Reading mutations in an antibody Fv against a DUF6916 protein

The target is a DUF6916 domain-containing protein from Acidobacteriota, possibly a single domain of it: MPAPLTEEEFSKHQGTKFHARLDAYETDLDLTEVKGYSAGASEQSGMERFSVFFSGPGEPFLPQGIYQMSHERMGEFELFLVPIAGDEKAFRYEAVFNYFKSEPPAVAGGQVE

The starting Fv is: VH: EVKLEESGGGLVQPGGSMKLSCVASRFPFSLYDMNWVRQSPEKGLEWVAQIEPELGGYATHYAESVKGRFTISRDDSKSSVYLQMNNLRAEDTGIYYCTGLDFYNWGQGTLVTVSA VL: DIVMTQAAPSVPVTPGESVSISCRSSKSVRYLYHNDFLYWFLQRPGQSPQLLIYRAFPRNSGVPDRFSGSGSGTAFTLRISRVEAEDVGVYYCMQAAQNPFTFGAGTKLELK

Predicted starting complex, target first:
């Protein structure tokens, strides 16, 4: 059963490894932070807004793009990752989520947009 | 602090050419898309061109209004992006900004005036 | 091309009030099911545009928490609580979901 891509679900897996792959770009990333923004009127309208942050090695660097992600518990899913900071020792990446809670993104395809 | 600094603007006659430069500091320049955006009173802010990093094959993209006349390029060893502007027209007048890192950073702008 | 519409060309405001600035796109600016490529900029007189909000709601570094973004798909709002004198300027939305990237015409925030 694929896991839902929610703030709560990602939070359960902080400190664990996610494998990211796009063509020849491939590395393990550590989920280091889940940051929520779902408050006030947006919360009342049923929207989920959060960011997840990953740390990866200084090499290989992952350019901005759509990565096939895999995780022992969350399964496989696609994420748009953006490198937001880094140096020769480590890079930090962000994925931003903005969706209606009634229509959460699914790990496997075939769901409503 | 990341800094982007544009240069090369000035007065030019219609049909003329000009090359703009943008230099980045404190920025892993080679990793990111770089863009030129211009601003004029008549059209407001207008995206002009983008160049992808080496990992994106240095692919270039242009607004329709400038295709065939403008060429964006980069030199990662100098942390620089360039805009070669040919066959300039009055409607190309404006302040040209260099911007990158998912639009987090903008330079101060360089003024291009196309006037007879 | 995606047309970005900011219906209000200006908004007068008294310091301390809260205001909202709207932006609509002619097509969805959603990118890969979980992103909206919608950006908010402030341009103060004589300055270059400054990024306030990226991808619909996160604040750029150094932006006060009285600025907030919301919305999804084709309709977006920038809210400014407790407006201060330094907030004067023109606010632009932009989409980067599809080339060509396009901007709204701007909404000028003016103090009364």
């Amino acid at each position: 059963m694929p896991a839902p891509l929610t703030e709560e679900e990602f939070s359960k897996h902080q400190g664990t490894k996610f494998h990211a792959r796009l063509d020849a770009y491939e590395t393990d990333l550590d989920l280091t932070e889940v940051k929520g923004y779902s408050a006030g009127a947006s919360e009342q309208s049923g929207m989920e807004r959060f960011s997840v942050f990953f740390s990866g090695p200084g090499e290989p660097f992952l350019p901005q793009g759509i990565y096939q992600m895999s995780h022992e518990r969350m399964g496989e899913f696609e994420l748009f990752l953006v490198p937001i900071a880094g140096d020769e020792k480590a890079f930090r990446y962000e994925a931003v989520f903005n969706y209606f809670k009634s229509e959460p993104p699914a790990v496997a395809g075939g769901q409503v947009e | 602090e990341v800094k982007l600094e544009e240069s090369g603007g000035g007065l030019v006659q219609p049909g003329g050419s000009m090359k703009l430069s943008c230099v980045a500091s404190r920025f892993p320049f080679s990793l990111y898309d770089m863009n030129w955006v211009r601003q004029s009173p008549e059209k407001g802010l207008e995206w002009v061109a983008q160049i992808e990093p080496e990992l994106g094959g240095y692919a270039t993209h242009y607004a329709e209004s400038v295709k065939g006349r403008f060429t964006i390029s980069r030199d990662d060893s100098k942390s620089s992006v360039y805009l070669q502007m040919n066959n300039l027209r009055a409607e190309d007048t404006g302040i040209y900004y260099c911007t990158g890192l998912d639009f987090y950073n903008w330079g101060q702008g360089t003024l291009v005036t196309v006037s007879a | 091309d995606i047309v970005m519409t900011q219906a209000a060309p200006s908004v007068p405001v008294t310091p301390g009030e809260s205001v909202s600035i709207s932006c609509r796109s002619s097509k969805s600016v959603r990118y890969l099911y979980h992103n909206d490529f919608l950006y908010w900029f402030l341009q103060r007189p004589g300055q270059s545009p400054q990024l306030l909000i990226y991808r619909a709601f996160p604040r750029n570094s150094g932006v006060p928490d009285r600025f907030s973004g919301s919305g999804s798909g084709t309709a977006f709002t920038l809210r400014i609580s407790r407006v201060e004198a330094e907030d004067v300027g023109v606010y632009y939305c932009m989409q980067a979901a599809q080339n060509p990237f396009t901007f709204g015409a701007g909404t000028k925030l003016e103090l009364k």

The site spans target strands carrying Arg49, Phe80, Val96 and Asn98, and a loop holding Phe61 and Gln64. Antibody residues are marked VH or VL, unmarked residues are the target's, and numbering is sequential along each chain. All structures and binding outcomes are computational estimates, and none has been measured. Each round mutates the parent sequence, the best design so far.

1. What does VH Asp33Glu + VL Phe57Tyr do? It is predicted to be severely damaging. In the parent, VH Asp33 only grazes Gln64, while VL Phe57 in CDR-L2 nestles among Tyr37, Arg49, Phe50, Val96, Phe97 and Asn98. An added hydroxyl may not fit there, but the variant cannot be reliably placed on the target, and either mutation could be responsible.

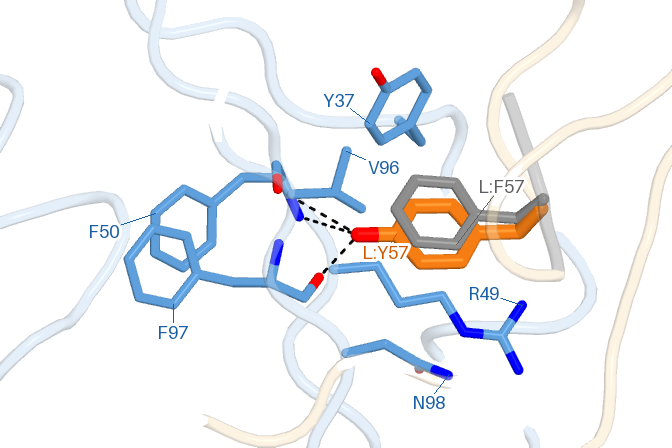
VL Phe57Tyr near Tyr37, Arg49 and Phe97, with the old side chain gray, the new one orange and target residues blue. Throughout, dashed lines are the polar contacts of just the one model drawn; some don't hold up in repeat predictions, and the text doesn't count them.

2. How does VL His34Ile + Asp36Asn fare? It is expected to hurt badly, leaving no dependable binding geometry. In CDR-L1, VL His34 hydrogen-bonds to the backbones of Phe80, Val96 and Asn98, and VL Asp36 bonds to Asn98. Isoleucine lacks histidine's polar ring and asparagine removes a charge, so this network may unravel.

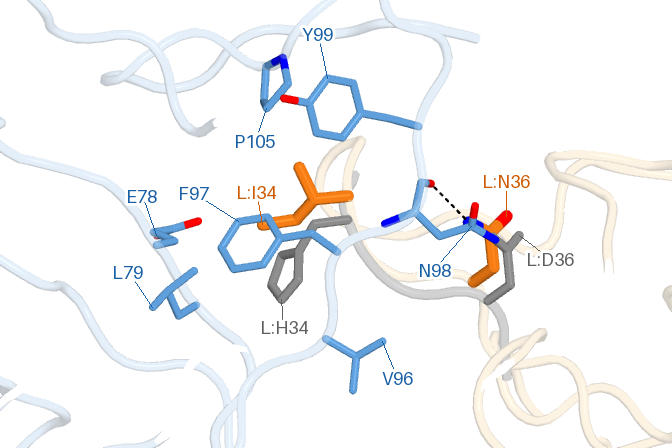
VL His34Ile + Asp36Asn beside Leu79 and Val96 to Tyr99.

3. What about VL Phe57Trp + Pro58Gln? The pair is predicted to be damaging, and its placement is uncertain. Tryptophan may overfill the space around VL Phe57, while glutamine replaces a rigid proline resting on Val96.

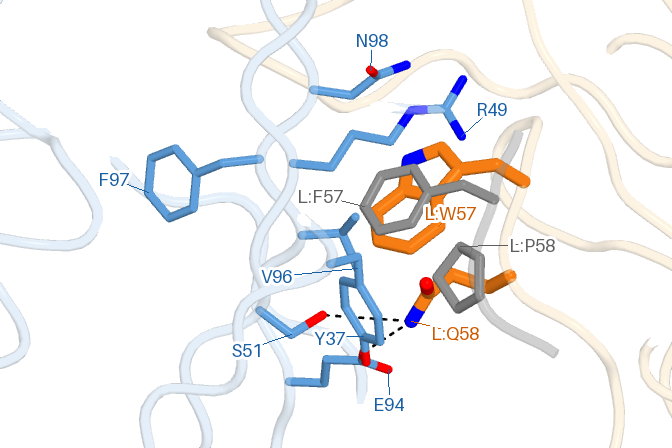
VL Phe57Trp + Pro58Gln near Tyr37, Arg49 and Val96.

4. What follows from VL Tyr31Ser + Phe57Arg? Heavy damage is predicted, without a trustworthy model of the complex. Serine removes a ring lying against Ile66 and Phe80, and arginine brings positive charge to a largely hydrophobic spot beside Arg49, where repulsion is plausible.

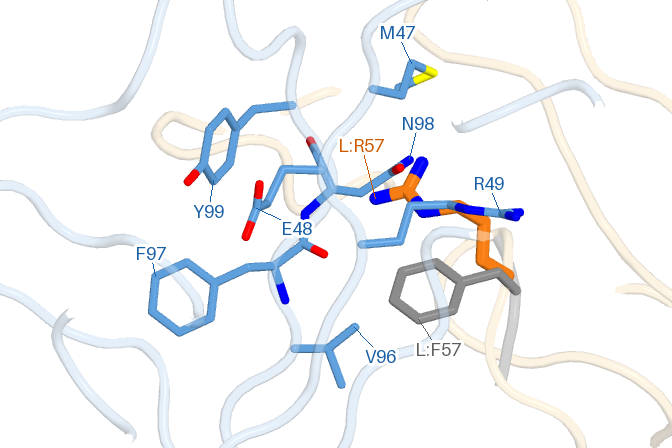
VL Phe57Arg overlaid on the parent's pose, near Arg49, Val96 and Phe97.

5. How does VL Tyr33Arg + Phe37Asn compare? It is expected to hurt greatly, and no convincing arrangement emerges. VL Tyr33 touches Leu5, Glu78 and Pro105 and bonds to the Glu78 backbone, while VL Phe37 leans on Phe80. Replacing both rings with polar groups may sacrifice too much packing.

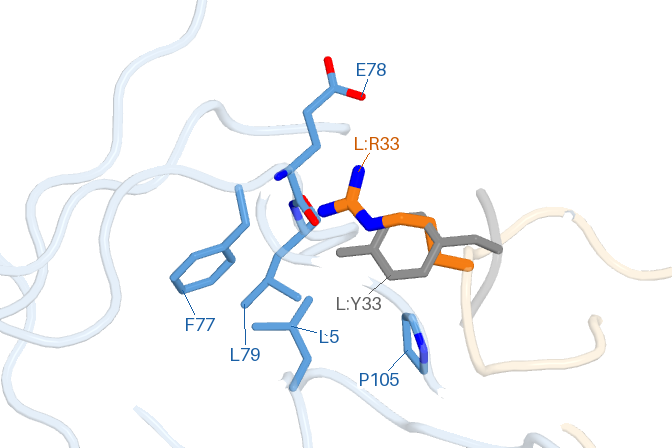
VL Tyr33Arg overlaid on the parent's pose, near Leu5, Glu78 and Pro105.

6. What does VL Asn35Val do alone? It is predicted to be tolerated, with no clear gain, so the parent stays. Asparagine rests on Phe80, whereas valine merely brushes Val96, suggesting that the original contact is dispensable.

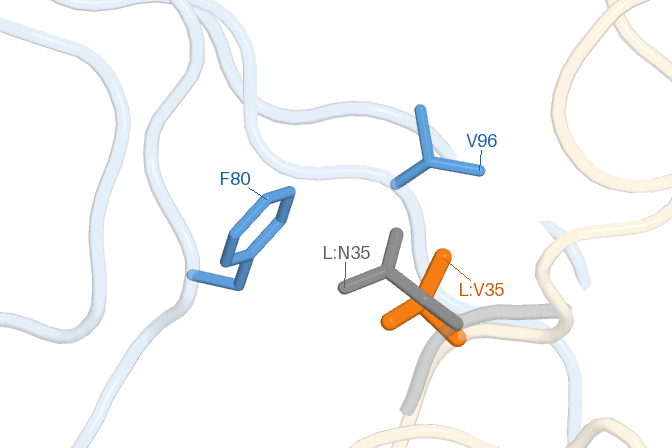
VL Asn35Val beside Phe80 and Val96.

7. And VH Leu55Phe + VL Arg30Phe? These are predicted to be tolerated but no better, and are not kept. In CDR-H2, VH Phe55 retains leucine's contact with Pro63 but loses Tyr25 and Phe61. VL Phe30 gives up arginine's hydrogen bond to the Asn98 backbone. Neither ring finds new partners, and the contacts do not explain why the losses cost so little.

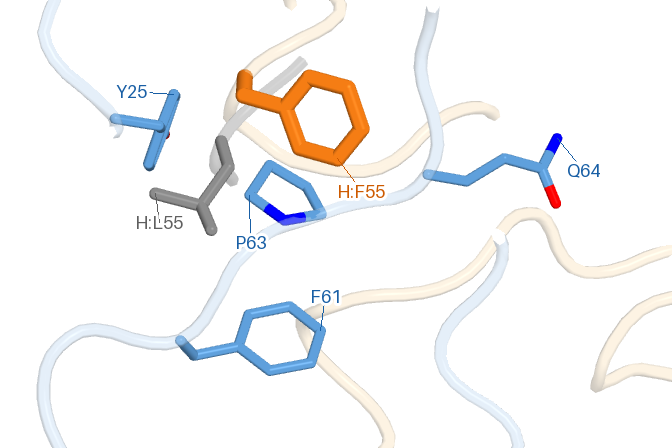
VH Leu55Phe near Tyr25, Phe61 and Pro63.

8. What is the effect of VH Leu31Ala? It is predicted to be advantageous and joins the parent sequence. Leucine in CDR-H1 touches Phe61 and Phe91. Alanine keeps Phe61 and adds a backbone-to-backbone hydrogen bond with Gln64, while VH Pro28 takes over Phe91 and VH Leu55 shifts from Phe61 to Leu22. The smaller side chain may let the loop settle more comfortably.

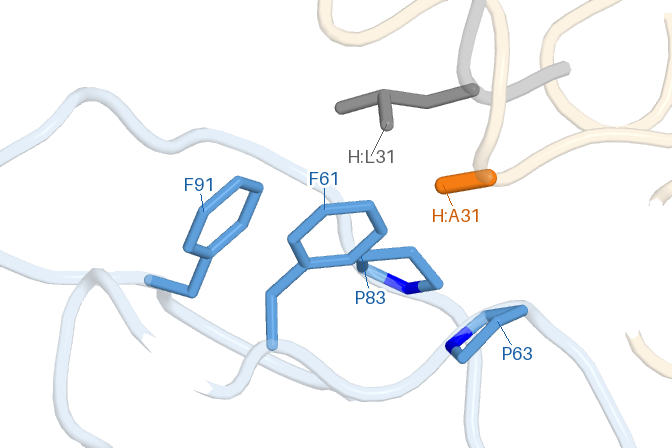
VH Leu31Ala near Phe61, Pro63 and Phe91.

9. What comes of VL Tyr33Gly + His34Tyr? The pair is expected to help and is carried forward. In this parent, VL Tyr33 touches Ala106; glycine barely meets Asn98 and Tyr99. VL Tyr34 preserves histidine's contacts with Phe97, Pro105 and the Asn98 backbone, adding packing on Leu79 and Tyr99 and hydrogen bonds to the Glu78 and Phe80 backbones. Glycine may make room for this larger polar ring, though neither mutation is tested alone.

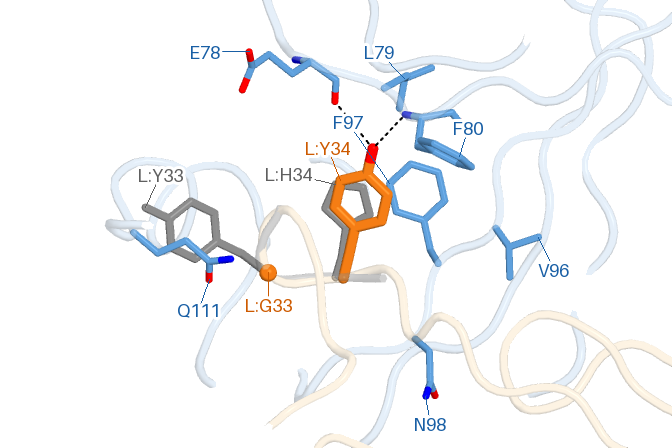
VL Tyr33Gly + His34Tyr near Glu78, Phe80 and Phe97.

10. How does VH Ala31Leu + VL Leu32Ser perform? Severe damage is predicted, with no reliable docked structure. Leucine returns beside Phe61, and serine strips away the side chain lying on Ile66 and Glu78. The starting design accommodates VH Leu31, so lost hydrophobic cover at VL 32 is a likely contributor.

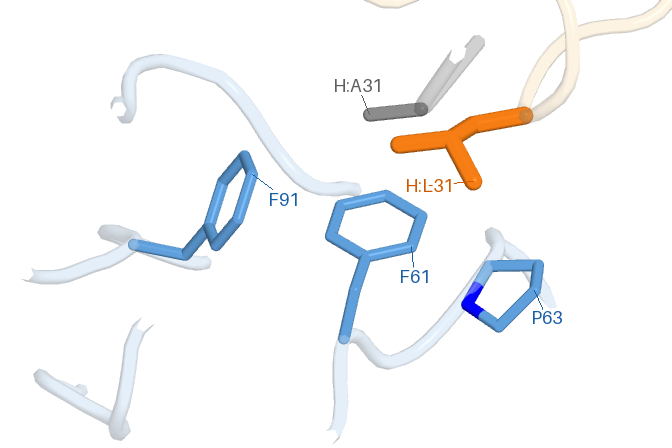
VH Ala31Leu near Phe61, Pro63 and Phe91.

11. What happens with VH Gly56Asp + VL Tyr31Leu? This is predicted to be advantageous, and both enter the parent. VL Tyr31 touches Ile66, but neither new residue contacts the target consistently. VH Asp33 gains a backbone hydrogen bond to Gln64, so the benefit may be indirect; the mutated residues' own contacts do not explain it.

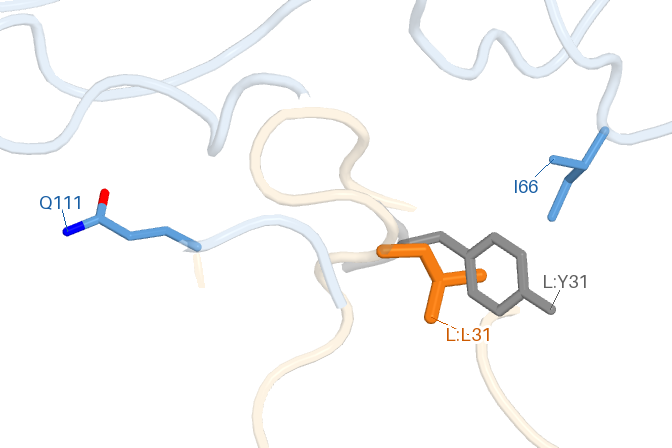
VL Tyr31Leu near Ile66 and Gln111.

12. What about VH Asp102Glu + VL Leu32Ile? They are expected to hurt. In CDR-H3, VH Asp102 sits against Val82, which the longer glutamate only skims. VL Ile32 keeps Ile66 but trades Glu78 for Gly110, and VL Tyr34 loses its bond to the Phe80 backbone. Side-chain shape appears to matter even when chemistry is conserved.

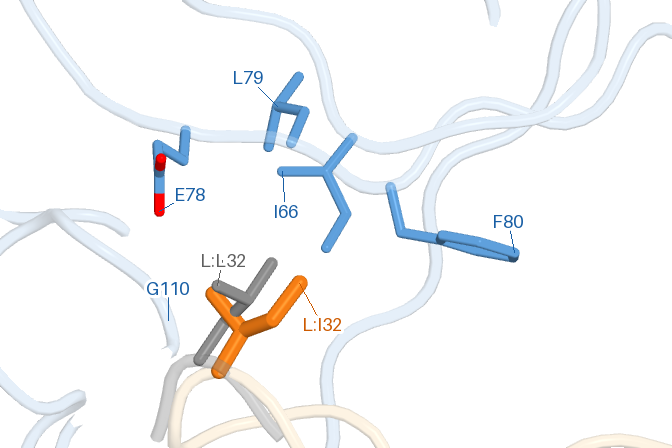
VL Leu32Ile near Ile66, Glu78 and Gly110.

13. What does VH Tyr32Phe do? It is predicted to be damaging. The ring in CDR-H1 still lies on Pro83, but the hydrogen bond to that residue's backbone and the contact with Gln64 disappear. As only a hydroxyl is removed, that group probably helps anchor the loop.

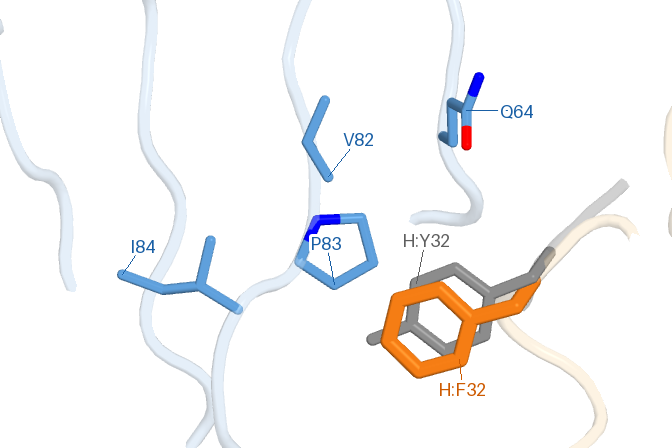
VH Tyr32Phe near Gln64 and Pro83.

14. How does VH Ala31Leu + VL Tyr54Lys fare? The combination is expected to hurt. VH Leu31 keeps the Phe61 contact and Gln64 bond and adds Pro63, Pro83 and Phe91. In the framework, VL Tyr54 both packs against and hydrogen-bonds to Glu94, whereas lysine forms a salt bridge. Extra contacts need not mean a better fit, and an exposed charge pair may not repay the lost ring.

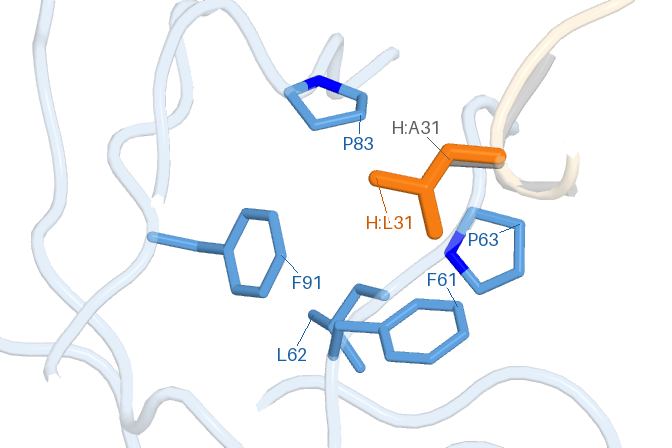
VH Ala31Leu among Phe61, Pro63, Pro83 and Phe91.

15. And VL Asn35Met + Tyr54Lys? These are predicted to be damaging. Methionine packs against Phe80, which asparagine barely reaches in this parent, and lysine again pairs with Glu94. VL Tyr54Lys is shared with the previous round, making it the likelier culprit, although it is never isolated.

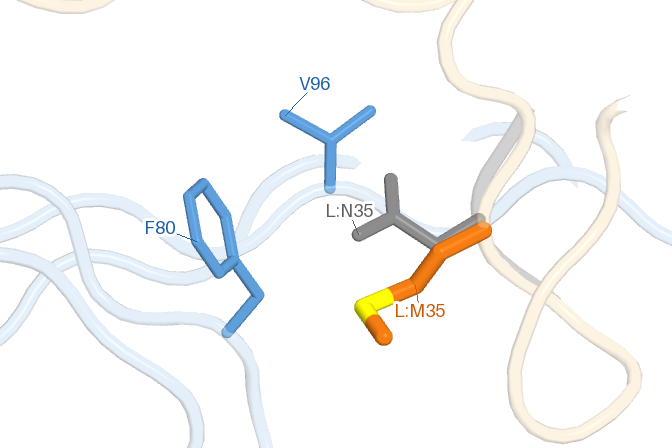
VL Asn35Met beside Phe80 and Val96.

16. What results from VL Arg30Lys + Asn35Val? The pair is expected to help and is kept. VL Arg30 now lies on Tyr99, while lysine instead hydrogen-bonds to the Asn98 backbone. VL Val35, like the asparagine it replaces, makes only glancing contact. Its neutrality in round 6 points toward lysine as the contributor, but the parent has changed since then.

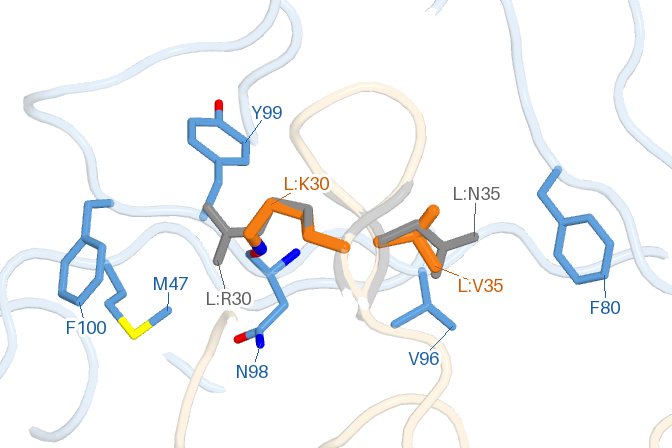
VL Arg30Lys + Asn35Val near Val96, Asn98 and Tyr99.

The best design carries VH Leu31Ala + Gly56Asp and VL Arg30Lys + Tyr31Leu + Tyr33Gly + His34Tyr + Asn35Val. It is predicted to bind far better than the start, with a confidently modelled interface: VH: EVKLEESGGGLVQPGGSMKLSCVASRFPFSAYDMNWVRQSPEKGLEWVAQIEPELDGYATHYAESVKGRFTISRDDSKSSVYLQMNNLRAEDTGIYYCTGLDFYNWGQGTLVTVSA VL: DIVMTQAAPSVPVTPGESVSISCRSSKSVKLLGYVDFLYWFLQRPGQSPQLLIYRAFPRNSGVPDRFSGSGSGTAFTLRISRVEAEDVGVYYCMQAAQNPFTFGAGTKLELK

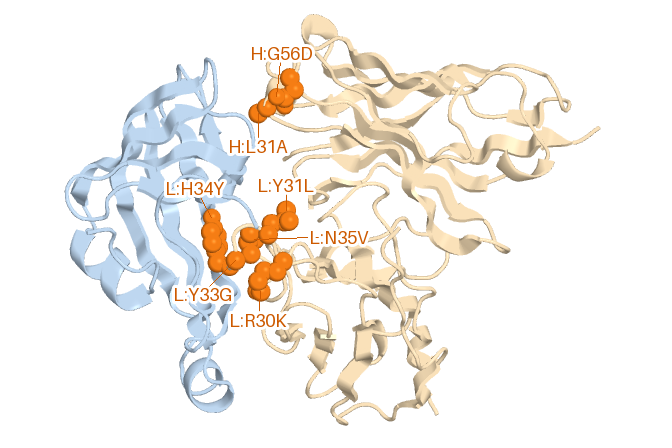
The final complex, with the target pale blue, the Fv pale orange and side chains differing from the start as orange spheres.

The predictions favor a binder that combines aromatic packing with hydrogen bonds to the target's backbone. VL 34 suits tyrosine, reaching Glu78, Phe80 and Asn98, with glycine beside it at VL 33. VL 57 suits phenylalanine among Tyr37, Arg49 and Phe97, and VL 54 suits tyrosine against Glu94. VL Leu32 and Phe37 cover Ile66 and Phe80, while VL Lys30 and Asp36 bond to Asn98. Many of these preferences rest on paired mutations and remain tentative.

Single mutations give firmer support to a small residue at VH 31 beside Phe61, and to tyrosine at VH 32 bonding to Pro83. The predictions argue against removing that hydroxyl, enlarging or charging VL 57, making VL 32 small and polar, or trading the VL Tyr54 ring for a salt bridge.